Target, the ribosomal protein S18 acetylase RimI from Enterobacterales: MHTLRVERLSSITDTLATDLTRLLAELSPHAPTLSVEDFQRVFASDSVHLFVAWDDGVPAGMLTLVCATLLSGKKCMIEDVIVGSEFRRRGIATALLRSALSFACIYAARYIELTSRSEREEAHALYHKFGFFERQTHVYRLTLLNKPLL

Starting design, a 94-residue minibinder: SDEEAEKEAEDALFIVLIKLLMMAKNGKEISPEDAKKYIESLKKGEKIGLEAAKNNPKALKKIEEAYKILIEAVKDGGKNAKKYLELYNELMKQ

Structure prediction before any mutation:
């Protein structure tokens, strides 16, 4: 029987930072290598909350929850839901989502949103099970270059 | 399996609890138009849970009872969320 628990991180070790960087690389091959200092900058934000799922003491997945208090009301956005490929179909994504929803409830968010580009039917079924619905809207992105051209 | 069906019932109970708590915290009335949209979404979530638990009658009953409470809270415009939280708590004693 695997022991599964989810933790909202408030601190980080070098070992955990390395493990989470590896998980992020599975989501995005161009993800940067993250240091303890990078995580500490995230922790300094009151708006960004990192959840890690531990499967028998191994970091098996993570979820980023962004919560904002806007003039129009409070909302949360789920970003970067990752389950390590070796840990699929063990309820990791469900556990991460439950923790994020519990936090959003304490925060008193009016709604929670996410975007999904996954073609996997399992992810969409999970979101529907939790009451997410697909919005019919357009998402526009303006790419901003972050290095000098010359 | 019976373990999978029990997990589905636990998820359904959790979903209902969170949505009832959020209704109670927000206090905003749900318009009939919004209620219709919410109920459609809730029924989709219920269907997924029922399909996953279809061979376990105890789990099926829990899922159905949990969603019934939540759907009635939405039909009631979200105004009486605390009443439906009490009904939820009674279900949990089973």
């Amino acid at each position: 029987m695997h022991t599964l628990r989810v933790e909202r991180l408030s601190s980080i070790t070098d070992t955990l930072a390395t493990d989470l960087t590896r998980l992020l690389a599975e989501l995005s091959p161009h993800a940067p290598t993250l240091s303890v200092e990078d995580f500490q900058r995230v922790f300094a934000s009151d708006s960004v909350h990192l959840f890690v799922a531990w499967d028998d003491g191994v970091p098996a997945g993570m979820l980023t929850l962004v919560c904002a208090t806007l003039l129009s009301g409070k909302k949360c956005m789920i970003e970067d839901v990752i389950v390590g490929s070796e840990f699929r179909r063990r309820g990791i994504a469900t556990a991460l989502l439950r923790s994020a929803l519990s936090f959003a409830c304490i925060y008193a968010a009016r709604y929670i949103e996410l975007t999904s580009r996954s073609e996997r039917e399992e992810a969409h079924a999970l979101y529907h099970k939790f009451g997410f619905f697909e919005r019919q809207t357009h998402v526009y992105r303006l790419t901003l270059l972050n290095k000098p051209l010359l | 399996s019976d373990e999978e069906a029990e997990k589905e019932a636990e998820d359904a109970l959790f979903i209902v609890l969170i949505k009832l708590l959020m209704m109670a915290k927000n206090g905003k009335e749900i318009s009939p138009e919004d209620a219709k949209k919410y109920i459609e979404s809730l029924k989709k979530g219920e269907k997924i849970g029922l399909e996953a638990a279809k061979n376990n009658p105890k789990a099926l009953k829990k899922i159905e009872e949990a969603y019934k409470i939540l759907i009635e809270a939405v039909k009631d415009g979200g105004k009486n969320a605390k009443k439906y939280l009490e009904l939820y708590n009674e279900l949990m004693k089973q």

The site on RimI spanned two helices and the loops after them. One helix carried R98, L101 and C105 and led toward R110, while the other carried H128, K129 and F130 and led into G131. The binder met this mix of basic and nonpolar groups with its helices 1 and 2.

All structures and outcomes here, whether gains, losses or ties, were estimated by computation rather than measured. Each trial was made from and compared with the reference, the best design up to that point.

## Trial 1: D11→S

Binder D11, in helix 1, formed salt bridges with target R98 and K129. With D11→S, predicted binding was much weaker, and the binder could not be placed reliably. Serine was probably too short to reach either basic side chain.

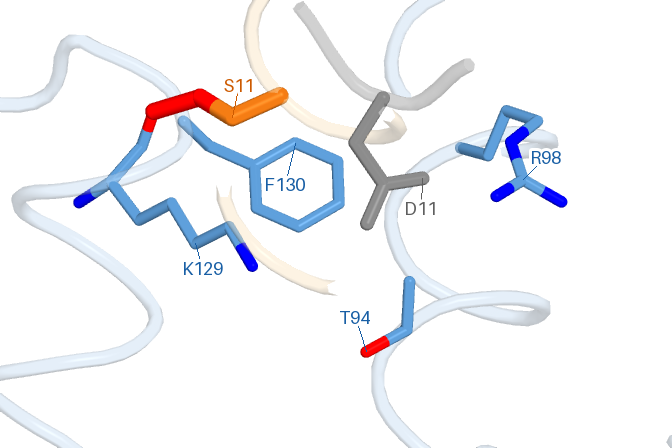
D11→S, with the old side chain in gray, the new one in orange, and target T94, R98, K129 and F130 in blue. The close-ups each come from a single predicted structure, whose polar contacts are dashed; some don't hold up in repeat predictions, and the text doesn't count them.

## Trial 2: Four changes in helix 1

This trial combined E8→W, E10→L, K25→I and N26→R. On the target, E8 had paired with K129, E10 had brushed R98, K25 had rested on C105, and N26 had grazed A108 through R110. The variant scored below the reference.

The binder shifted, with W8 against target K129 and I25 against target C105 and A108, while L10 and R26 had no lasting partners. The added packing may not have repaid the lost salt bridge.

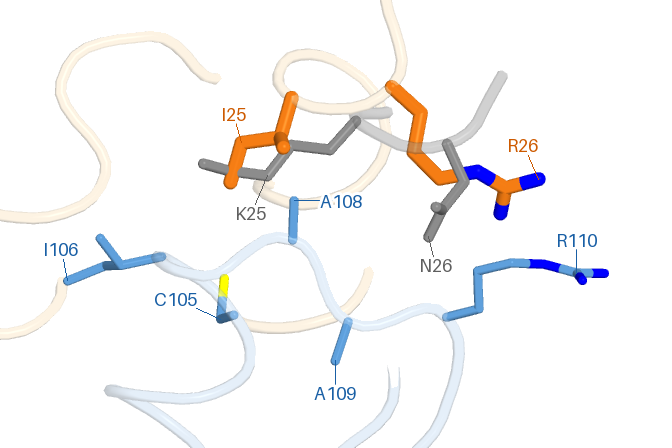
K25→I and N26→R beside target C105, A108, A109 and R110.

## Trial 3: I48→D

I48→D replaced a helix 2 residue that lay against target H128 and K129. The change was computed to be unfavorable. D48 held no stable contact despite the nearby lysine, suggesting that this spot called for nonpolar packing more than an opposite charge.

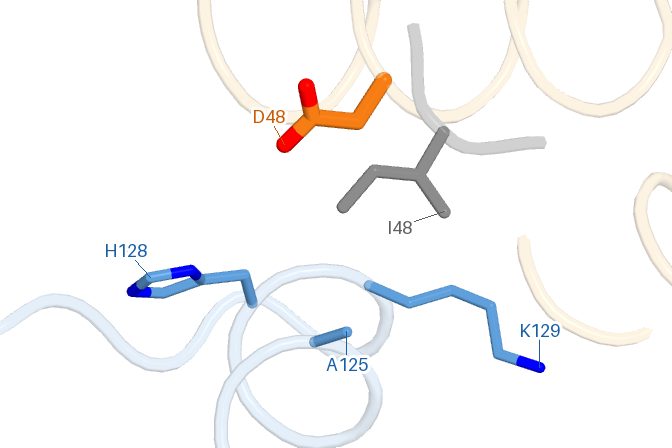
I48→D near target A125, H128 and K129.

## Trial 4: Four packing positions

F14→Y, L21→G, K25→M and I48→L were made together. Binder F14 had touched target R98, L101 and F130, L21 and K25 had touched target C105, and I48 had touched target H128 and K129. The result was expected to be a much weaker binder.

No dependable arrangement of the complex emerged. Burying a hydroxyl or putting glycine in a helix could each be costly, but their effects were not separated.

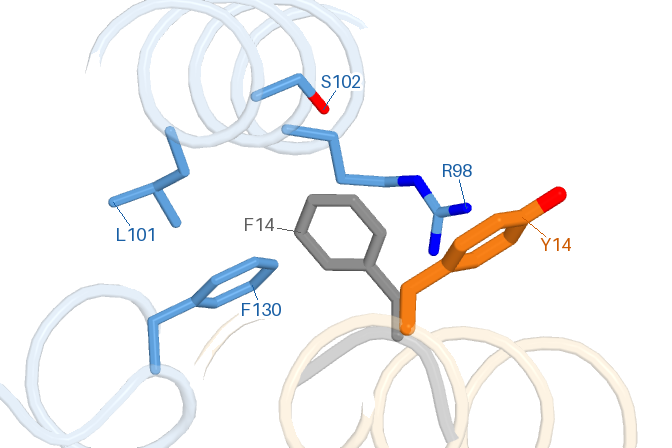
F14→Y overlaid on the reference pose, with target R98, L101, S102 and F130.

## Trial 5: E3→G

Binder E3, near the start of helix 1, had no regular partner on the target. E3→G scored far below the reference and left the binding mode uncertain. Contacts did not explain this, though glycine may have frayed the helix.

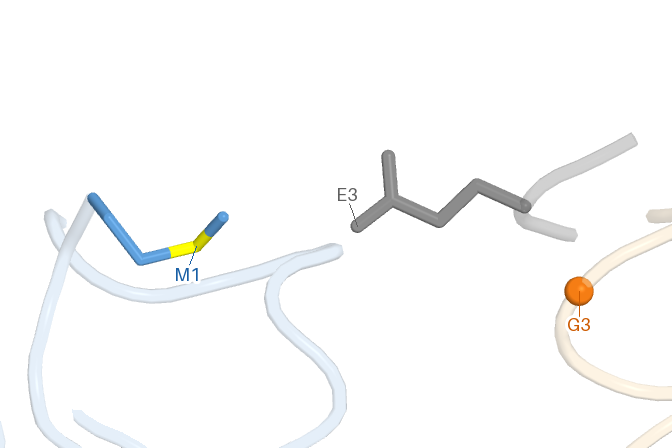
E3→G overlaid on the reference pose, with target M1.

## Trial 6: Positions 11, 18, 41 and 45

The changes were D11→N, I18→A, S41→L and G45→D. On the target, D11 had bridged R98 and K129, I18 had covered C105, S41 had hydrogen-bonded to the G131 backbone, and G45 had skimmed H128 and K129. Predicted binding became much weaker.

The binder's position could not be settled. Larger side chains at 41 and 45 may have crowded the target, while alanine at 18 offered less packing surface.

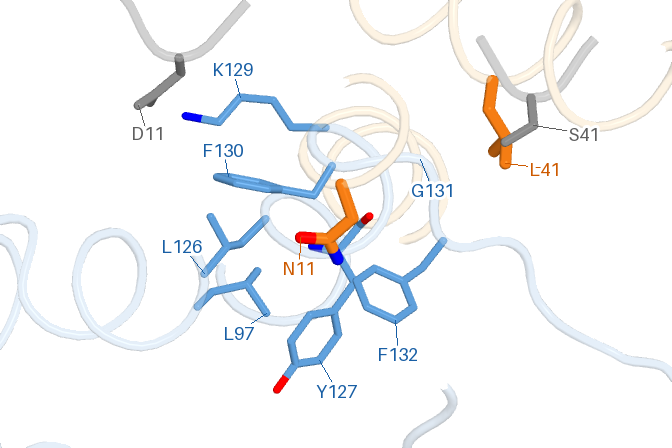
D11→N and S41→L overlaid on the reference pose, with target residues including K129, F130, G131 and F132.

## Trial 7: Positions 11, 25, 37 and 38

This trial joined D11→N, K25→Q, K37→A and Y38→Q. Binder D11 had paired with target R98 and K129, and K25 had leaned on target C105, while K37 and Y38 in helix 2 were unengaged. The variant scored above the reference and replaced it.

N11 hydrogen-bonded to target R98, Q25 lightly touched target C105 and A108, and both A37 and Q38 packed against target F133. Binder E10 gained a salt bridge to R98 and I18 reached target L101, though F14 left target F130. The new hold on F133 and the removal of two lysines near a basic site plausibly helped, but no single change could be credited.

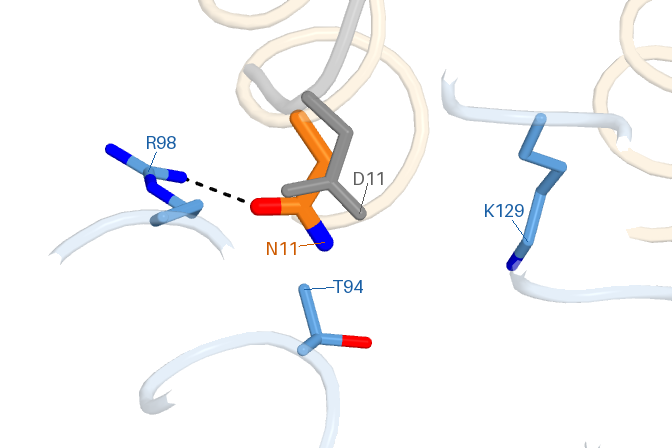
D11→N with target T94, R98 and K129.

## Trial 8: E64→K

E64→K reversed a charge in binder helix 3, at a position without sustained target contact. Predicted binding was stronger, and the change was kept. K64 also stayed off the target, so the contacts offered no explanation.

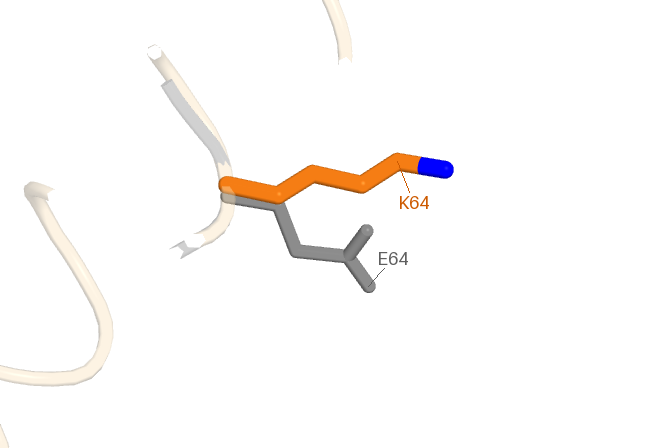
E64→K, with no target residue close enough to draw.

## Trial 9: I48→K

Binder I48 now rested on target A125 and K129. I48→K was computed to be highly unfavorable.

K48 retained only A125. Binder E10 lost its salt bridge to target R98, and packing around F14 and I18 rearranged. Repulsion from target K129 was a likely factor, and together with trial 3 this suggested that neither charge suited the position.

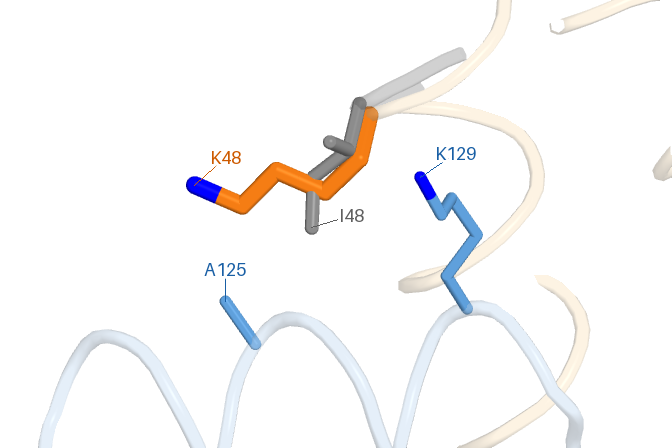
I48→K beside target A125 and K129.

## Trial 10: K19→Q

Binder K19, in helix 1, only grazed target F130 and G131. The K19→Q variant was expected to be a stronger binder and became the reference.

Q19 hydrogen-bonded to the F130 backbone. Binder I15, I18 and S41 gained packing against target K129, C105 and G131 respectively, while L21 lost C105. A neutral amide was probably easier to bury here than a charged amine.

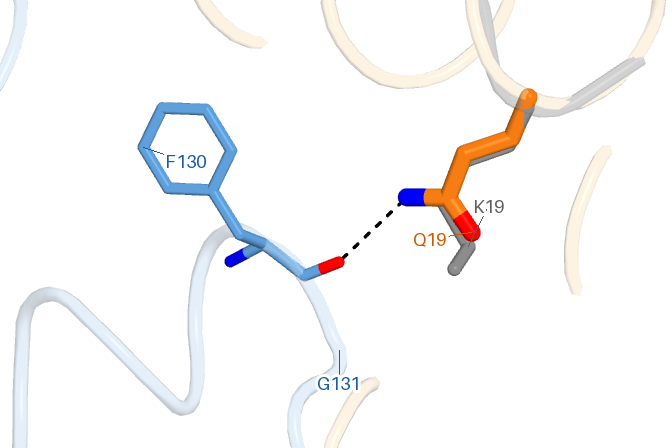
K19→Q beside target F130 and G131.

## Trial 11: Q38→V

Q38→V altered a binder residue lying against target F133. It scored far below the reference. V38 still touched F133, but binder S41 no longer packed against target G131. Valine, branched near the backbone and less suited to helices, may have disturbed the seating of helix 2.

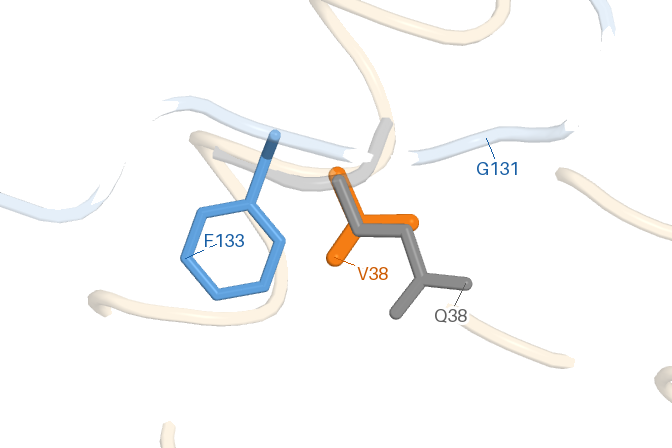
Q38→V with target G131 and F133.

## Trial 12: E10→I

Binder E10 formed a salt bridge with target R98. After E10→I, predicted binding was much weaker.

I10 scarcely reached R98. Binder N26 also lost a hydrogen bond to the target A109 backbone, and S41 its packing against target G131. The charge pair may therefore have steadied the wider interface.

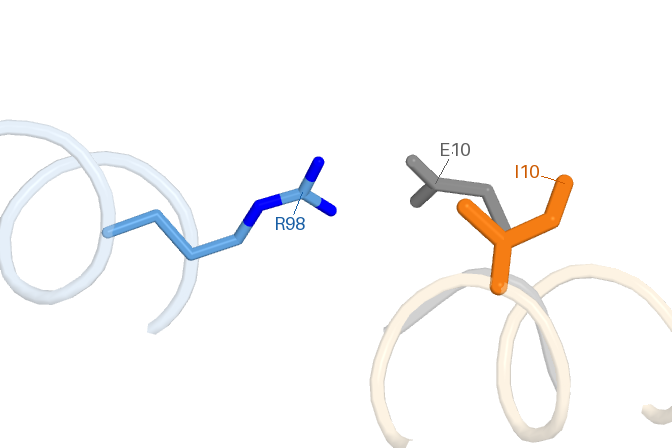
E10→I next to target R98.

## Trial 13: Positions 22, 25, 28 and 34

M22→L, Q25→D, K28→E and D34→Y came together. Binder M22 had packed against target C105, Q25 had hydrogen-bonded to its backbone, loop residue K28 had lain against the like-charged target R110, and D34 had touched target F133. The set was computed to be strongly unfavorable.

The complex could not be modelled with confidence. Any relief of repulsion at 28 was perhaps outweighed at 25, where aspartate cannot donate a hydrogen bond.

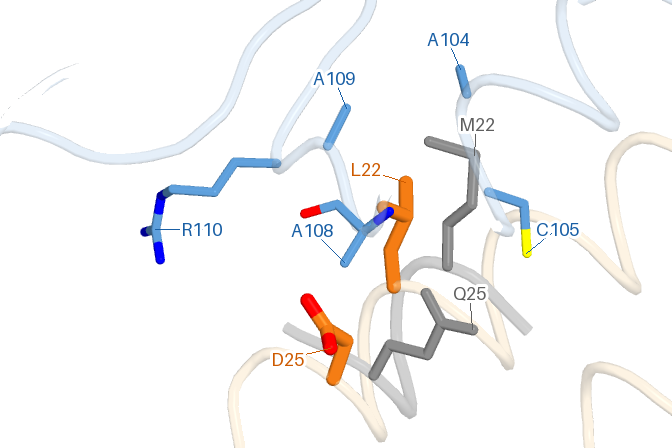
M22→L and Q25→D near target C105, A108, A109 and R110.

## Trial 14: Positions 10, 11, 37 and 48

The changes were E10→D, N11→E, A37→L and I48→W. On the target, E10 had paired with R98, N11 had brushed T94, R98 and F130, A37 had met F133, and I48 had covered A125 and K129. This design scored far below the reference.

E11 formed a salt bridge with target K129 and L37 kept F133, but D10 hardly reached R98 and W48 held only A125. The shorter acid and the bulky ring may have cost more than the new pair supplied.

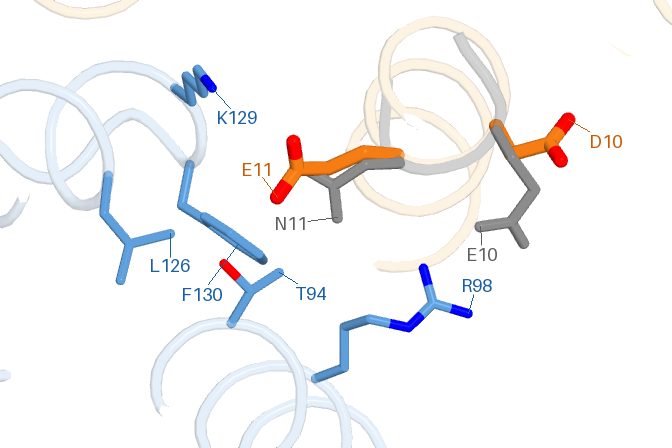
N11→E and E10→D with target T94, R98, K129 and F130.

## Trial 15: K82→E

K82→E reversed a charge in binder helix 4, where the lysine had no persistent target contact. Predicted binding was essentially unchanged, and the reference stayed. E82 was equally unengaged, which probably explained the tie.

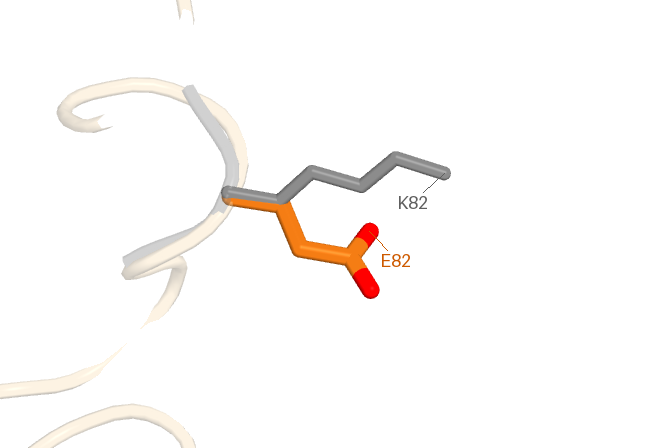
K82→E, with no target residue within drawing range.

## Trial 16: Positions 8, 22, 34 and 37

This trial combined E8→G, M22→E, D34→F and A37→L. Binder E8 had paired with target K129, M22 had rested on target C105, and D34 and A37 had touched target F133. The variant was expected to be a far weaker binder.

It had no reliable placement on the target. Losing a salt bridge and bringing a charge against C105 were both plausible causes.

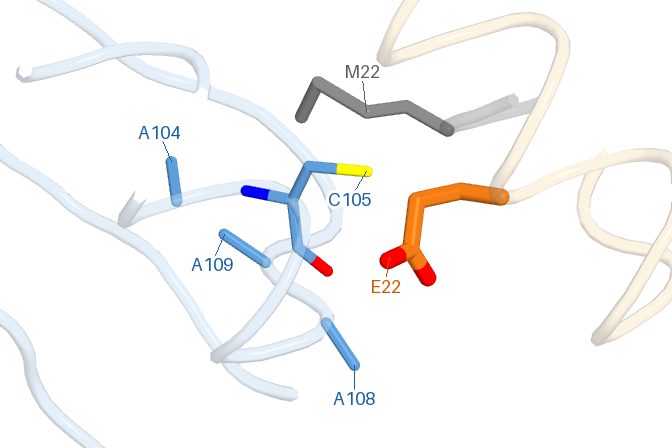
M22→E overlaid on the reference pose, with target A104, C105, A108 and A109.

## Trial 17: Positions 19, 25, 41 and 45

The changes were Q19→Y, Q25→I, S41→V and G45→L. Binder Q19, Q25 and S41 had hydrogen-bonded to the target backbone at F130, C105 and F132 respectively. S41 had also bonded to target H128, and G45 had skimmed H128 and K129. Predicted binding was far weaker.

The binder moved, and its E10 lost the salt bridge to target R98. Y19 and V41 had no stable partners, while I25 met target C105 and A108, and L45 met target K129 and G131. Nonpolar bulk apparently could not replace the hydrogen bonds.

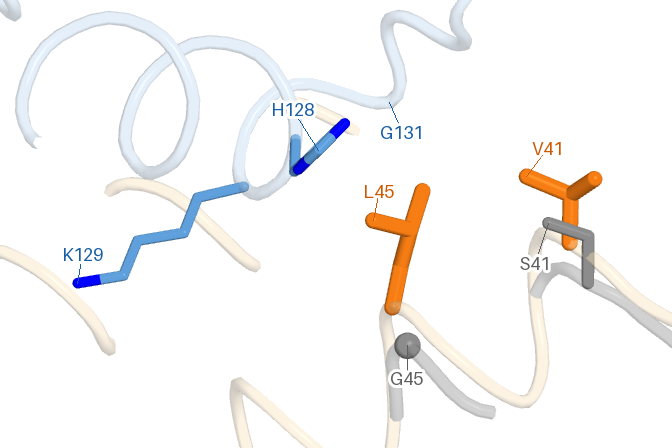
S41→V and G45→L with target H128, K129 and G131, the old binder overlaid on the new pose.

## Trial 18: K28→M

Binder K28 lay against target R110, placing two positive charges together. K28→M scored level with the reference and was not kept. M28 preserved the packing, suggesting that the repulsion had cost little.

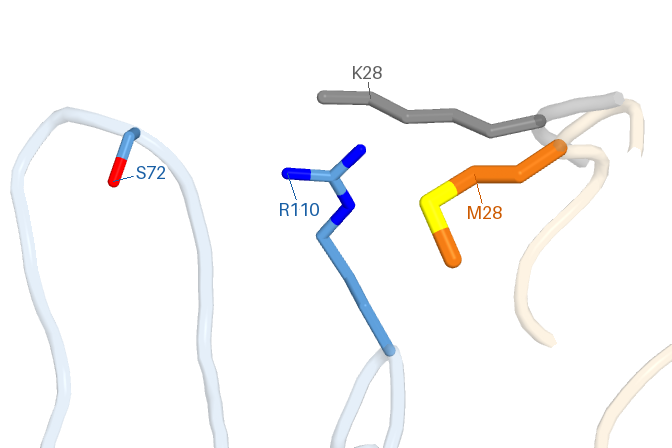
K28→M near target S72 and R110.

## The final design

The best design overall came from trial 10: SDEEAEKEAENALFIVLIQLLMMAQNGKEISPEDAKAQIESLKKGEKIGLEAAKNNPKALKKIKEAYKILIEAVKDGGKNAKKYLELYNELMKQ

It carried D11→N, K19→Q, K25→Q, K37→A, Y38→Q and E64→K. Its predicted binding was much stronger than that of the starting design, and its interface was modelled with confidence.

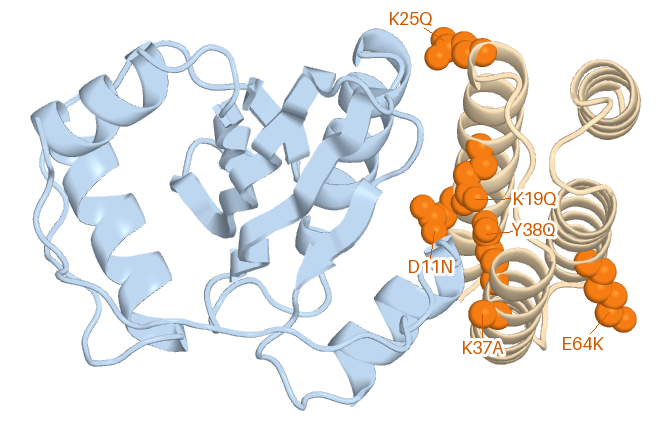
The final complex, with the target in pale blue, the binder in pale orange and the changed side chains as orange spheres.

## What the predictions favored

Against RimI, the predictions favored glutamates at binder positions 8 and 10, long enough to pair with target K129 and R98, with the clearest evidence at 10. Nonpolar F14, I15, I18 and M22 covered the two target helices, and isoleucine at 48 suited target A125 and K129.

Neutral polar side chains served the exposed target backbone: glutamine at binder 19 and 25, asparagine at 26 and a small serine at 41. Binder D34, A37 and Q38 gathered around target F133. Several of these preferences rested only on modelled contacts or grouped changes.

Single changes argued against aspartate or lysine at 48, isoleucine at 10, serine at 11, valine at 38 and glycine at 3. Less directly, grouped changes argued against adding glycine elsewhere in helix 1, enlarging 41 and 45, and trading hydrogen bonds to the target backbone for nonpolar bulk.